User: The target is a ubiquitin-like protease family profile domain-containing protein from Physalacriaceae, possibly just one domain of it: MAPNSLSAGRMHQHVPLDPDSLYVCTVQLATGAFHWAIIITDANSRAVRHHWYQVSGRPYAETYGSQTVTPATRTGNSAVLGYYKLEGYVPCLDFIDICRSVFTSHATVDENRAHNMTCRTWILQVLMGLYDKGSFPGRKENRTEFISLVETKIKTMSTQADNNFLTLFYQSLVHQYHPPVLSL

The starting design is a 63-residue minibinder: MSIFDLYPNKVEVIKEVAEVYKTSSLFELADIIREYAKKHNEEISEEQVKEIIEQAKKLAYKN

Predicted starting complex, target first:
Amino acid sequence: MAPNSLSAGRMHQHVPLDPDSLYVCTVQLATGAFHWAIIITDANSRAVRHHWYQVSGRPYAETYGSQTVTPATRTGNSAVLGYYKLEGYVPCLDFIDICRSVFTSHATVDENRAHNMTCRTWILQVLMGLYDKGSFPGRKENRTEFISLVETKIKTMSTQADNNFLTLFYQSLVHQYHPPVLSL
Amino acid sequence: MSIFDLYPNKVEVIKEVAEVYKTSSLFELADIIREYAKKHNEEISEEQVKEIIEQAKKLAYKN
């Protein structure tokens, strides 16, 4: 019997996302912190994940990268704590340039952390850039209010999802776990 | 059950999990434990996996 492969298959169920949308996605860590990523969907709901992540090798400890994904209940071997659609998003032609410009990594992860460079702060800087480019024209919040609301709500909702996941994990019922798919 | 060789293996796998605890998801930690048991030709229950994770957490946050 290969219970790990059976568990992985049952946990990797497709999560349909809306087209022409921006989602923030959070991923479970044992510490109670989260990995943060952006998911952009095109008109056919094809999804690309954009994130700031650690790389092996030098001279840079971390970098921006992207990959085509099929959104699911897991990403790799980790549970998704939510897909959070940011309402009012209008696609931005400068999106990739923004992703590439907000951080330049130092040689070590410790140096990056000393400069408050994390996957979360990277996303917040990208969202600030998108806001400045008019990608959220119908939102009523000013720039600072928008970013604070997004960060606070995603942390709160992801913490609630993490508590639900932890309960199911320790009851050996993780097959019942489904990440929230919510709009902000 | 008391004659298990699991007591030395449990301590060793607790240490291994504790070293990566702060950079891993719970699924990743559980897989480390299951692969360790498989490598040593041992069966391990999900309750034992959870216990090892909790002991590794305590060790990871010691000091």

Where do they meet?

Reply: The binder's Leu26 and Phe27, early in helix 3, lie against the target's Phe165 and Phe169. The preceding binder loop meets the target's Ala30, Thr31, Asn77 and Ser78, while helix 4 reaches the target's Phe169, Tyr170 and Ser172. All structures and binding effects here are computed from modelled interfaces, not measured.

User: What does S25P do? The binder's Ser25, in the loop before helix 3, hydrogen-bonds to the target's Ser78 and Asn77 backbone.

Reply: It is predicted to impair binding severely, and the mutant has no reliable placement on the target. Proline lacks serine's hydroxyl and restricts the backbone, either of which could unsettle this loop.

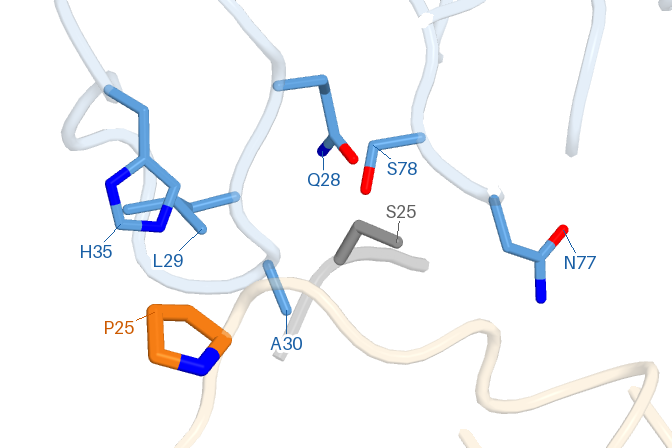
S25P laid onto the earlier pose near the target's Asn77 and Ser78, with the old side chain gray, the new one orange and target residues blue. The close-ups each come from a single predicted structure, whose polar contacts are dashed; a bond that most other predictions lack is treated as absent in the text.

User: And K50Q? Lys50 in binder helix 4 lies against the target's Tyr170, hydrogen-bonding to its backbone and to Ser172.

Reply: This mutant ranks lower than the starting design. Gln50 still touches Tyr170, but the hydrogen bonds disappear, probably because the shorter, neutral side chain cannot stand in for lysine's charged tip.

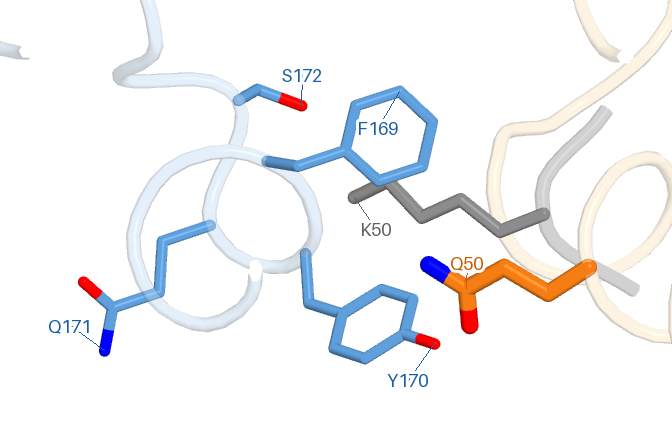
K50Q beside the target's Phe169, Tyr170 and Ser172.

User: In the same binder helix, Ile53 rests against the target's Phe169. How does I53V fare?

Reply: It ranks far lower, and its bound position is uncertain. Valine is only one carbon smaller, which suggests that isoleucine's full reach toward the ring matters.

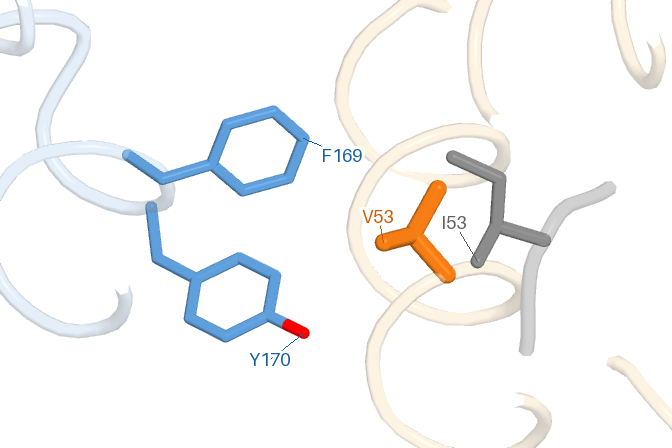
I53V with the target's Phe169 and Tyr170.

User: What about S25M, replacing the binder serine that bonds to the target's Asn77 and Ser78?

Reply: The change is predicted to impair binding greatly, leaving no trustworthy model of the complex. Methionine is flexible where proline is rigid, so the likely shared problem is losing a small hydrogen-bonding side chain.

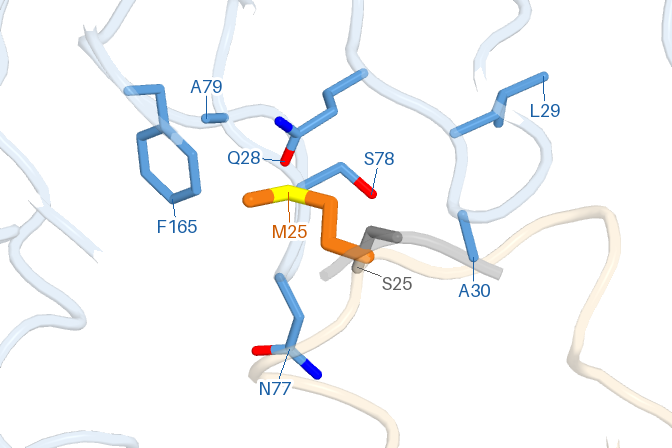
S25M among the target's Gln28, Ala30, Asn77 and Ser78.

User: Glu35 in binder helix 3 has no consistent contact with the target. What happens with E35D?

Reply: The ranking is essentially unchanged, so the starting design remains the running best. Asp35 also stays clear of the target, which probably explains the tolerance. Elsewhere, the binder's Arg34 gains contact with the target's Leu6, and the binder's Phe27 loses the target's Met11.

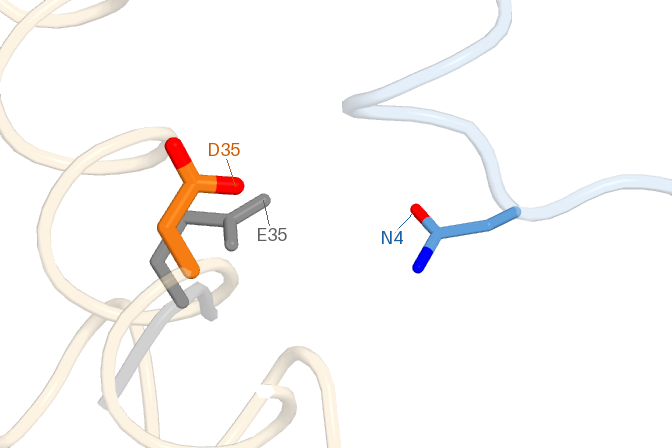
E35D near the target's Asn4.

User: How about E28A? The binder's Glu28, in helix 3, leans on the target's Asn77.

Reply: It is predicted to impair binding. Ala28 only grazes Asn77, so a longer polar side chain seems better suited to this target loop.

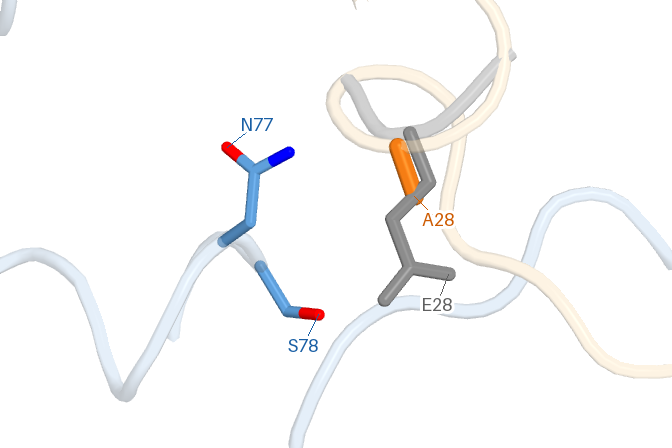
E28A beside the target's Asn77 and Ser78.

User: Its binder neighbour Leu29 only brushes the target's Ala30. What does L29W do?

Reply: The mutant ranks much lower and finds no dependable binding position. The slight original contact does not explain this, though tryptophan may crowd the target loop or the binder's own fold.

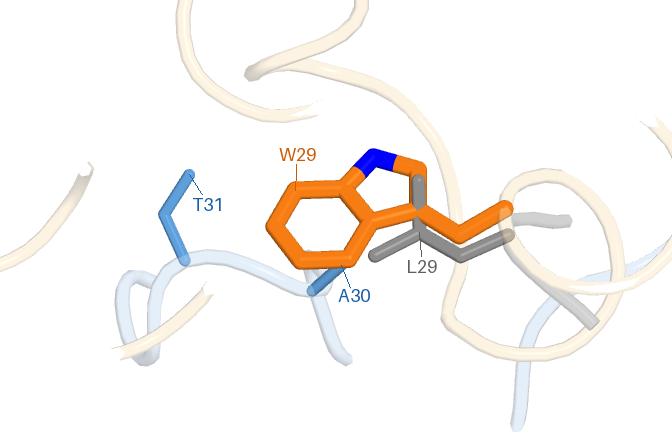
L29W near the target's Ala30 and Thr31.

User: What about L26Y? The binder's Leu26 nestles among the target's Gln28, Ala30, Phe165 and Phe169, and its backbone hydrogen-bonds to Gln28.

Reply: A large loss of binding is predicted, with no convincing arrangement of the pair. A bulky ring bearing a hydroxyl probably fits this mostly nonpolar pocket poorly.

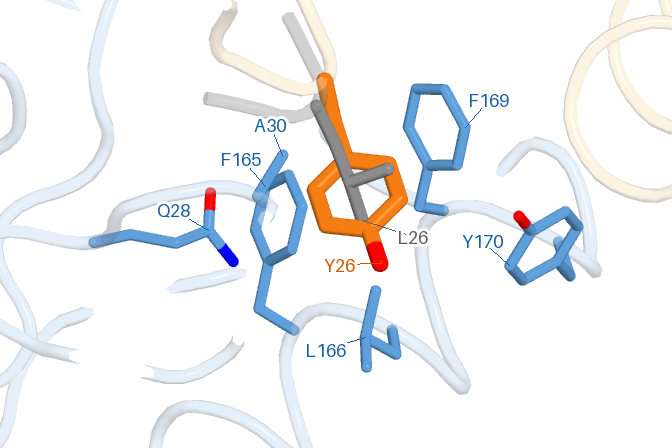
L26Y among the target's Gln28, Ala30, Phe165 and Phe169.

User: And L26H, at that same binder leucine against the target's Phe165 and Phe169?

Reply: It ranks far below the running best, again without a reliable placement. Histidine is smaller than tyrosine, but both are flat rings with polar atoms, suggesting that the pocket prefers a branched hydrocarbon.

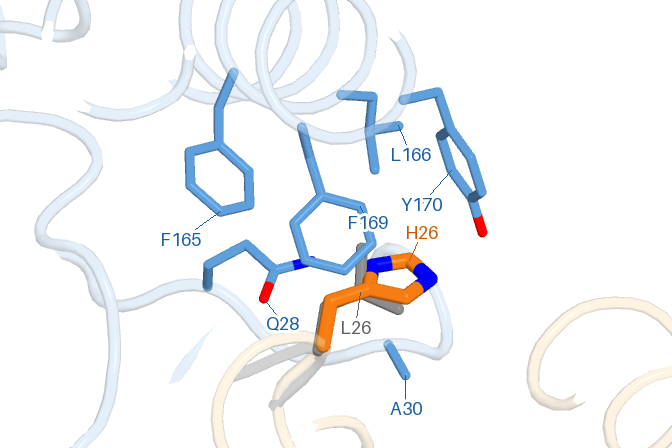
L26H laid onto the earlier pose, with the target's Gln28, Ala30, Phe165 and Phe169.

User: The binder's loop residue Ser24 makes a backbone-to-backbone hydrogen bond with the target's Ala30. How does S24H do?

Reply: It ranks about level with the running best and is not kept. His24 makes the same bond, which plausibly survives because it needs no side-chain atoms.

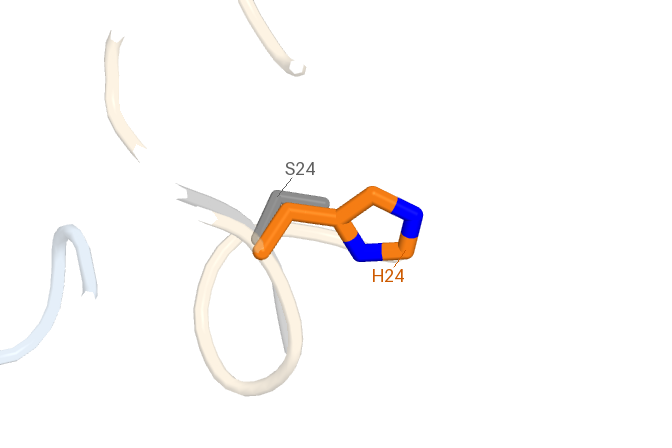
S24H, with no target residue close enough to be drawn.

User: What does K50M do to the binder lysine that bonds to the target's Ser172 and Tyr170 backbone?

Reply: It is predicted to impair binding sharply. Met50 keeps contact with Tyr170 but, like glutamine, loses the hydrogen bonds. Their contacts do not explain why methionine fares worse, though a nonpolar tip may suit these polar partners even less.

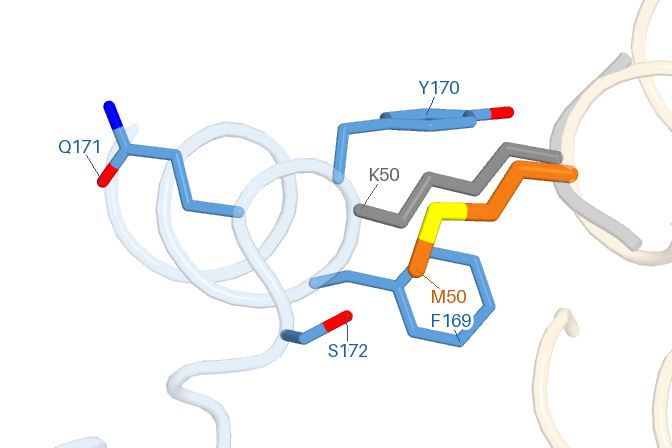
K50M beside the target's Tyr170, Gln171 and Ser172.

User: Glu54 in binder helix 4 both touches and hydrogen-bonds to the target's Tyr170. What about E54A?

Reply: This mutant ranks far lower, and how it would sit on the target is unclear. Alanine has neither the reach nor the carboxylate, so helix 4 probably loses an anchor.

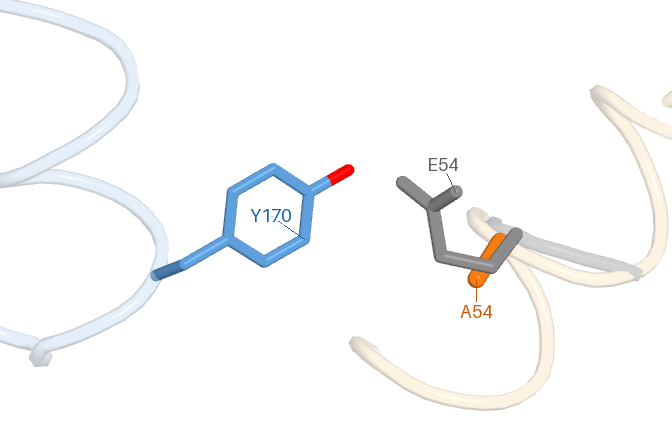
E54A with the target's Tyr170.

User: How does F27L fare? The binder's Phe27 contacts the target's Met11, Arg74, Asn77, Ser78, Ala79, Phe165, Phe169 and Val174.

Reply: It is predicted to improve binding greatly and becomes the running best. Leu27 keeps those partners except Met11 and Asn77. The binder's Glu28 gains a hydrogen bond to the target's Ser78, while the binder's Glu54 loses its nonpolar contact with the target's Tyr170. The smaller, still hydrophobic leucine may let helix 3 settle more comfortably into the pocket.

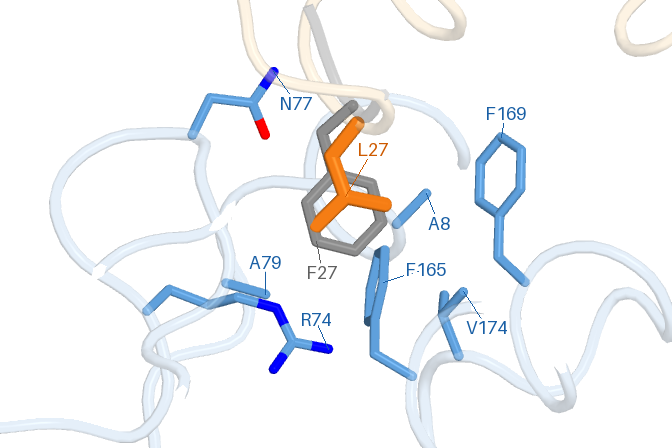
F27L among the target's Ala8, Ala79, Phe165, Phe169 and Val174.

User: With F27L in place, what does E46D do? Glu46 in binder helix 4 touches the target's Ser172.

Reply: It ranks higher, making F27L+E46D the running best. Asp46 hydrogen-bonds to the target's Ser172 and to Ser5's side chain and backbone, and lies against Ser5 and Leu6. The shorter side chain seems to hold its carboxylate where these serines can reach it.

Elsewhere, the binder's Leu27 trades the target's Val174 for Ala8 and Met11, and the binder's Arg34 gains a hydrogen bond to the target's Asn4.

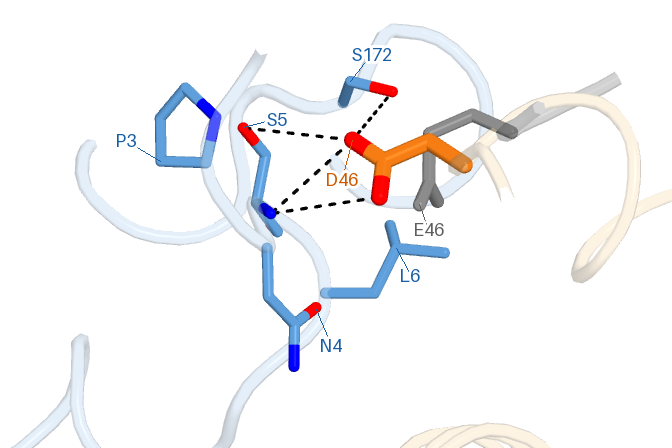
E46D beside the target's Asn4, Ser5, Leu6 and Ser172.

User: And K22F on that design? The binder's loop residue Lys22 rests against the target's Thr31.

Reply: Predicted binding is about the same, so the change is not kept. Phe22 still touches Thr31, and the binder's Tyr21 now does too. This contact apparently needs neither a charge nor a ring.

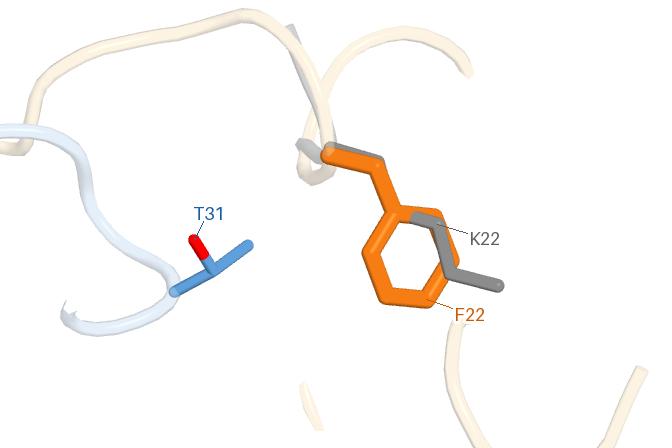
K22F with the target's Thr31.

User: Which design is best overall?

Reply: F27L+E46D ranks far higher than the start and has a confidently modelled interface: MSIFDLYPNKVEVIKEVAEVYKTSSLLELADIIREYAKKHNEEISDEQVKEIIEQAKKLAYKN

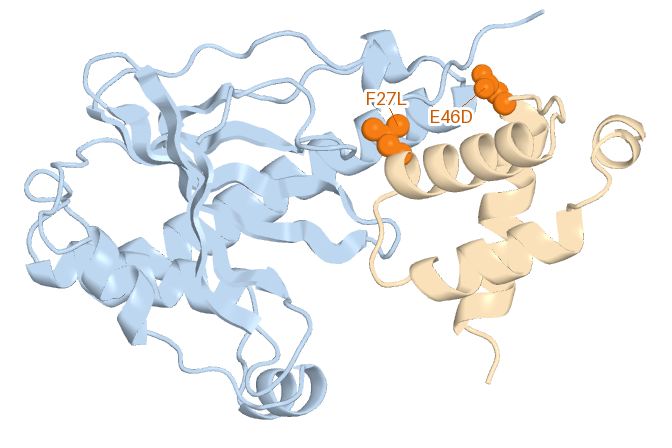
The whole final complex, with the target pale blue, the binder pale orange and the changed side chains, Leu27 and Asp46, as orange spheres.

User: What does this target want from a binder?

Reply: The predictions favor branched hydrophobic side chains around the target's Phe165 and Phe169: leucine at binder positions 26 and 27, and isoleucine at 53.

Around that core, they favor polar side chains of the right length. The binder's Ser25 and Glu28 engage the target's Asn77 and Ser78. The binder's Asp46 bridges the target's Ser5 and Ser172, its Lys50 bonds to the target's Tyr170 backbone and Ser172, and its Glu54 also holds Tyr170.

The predictions argue against polar rings at binder position 26, tryptophan at 29, trimming 28, 53 or 54, and giving up the hydrogen bonds at 25 or 50. Binder positions 22, 24 and 35 each tolerate the one change tried, without a clear predicted gain.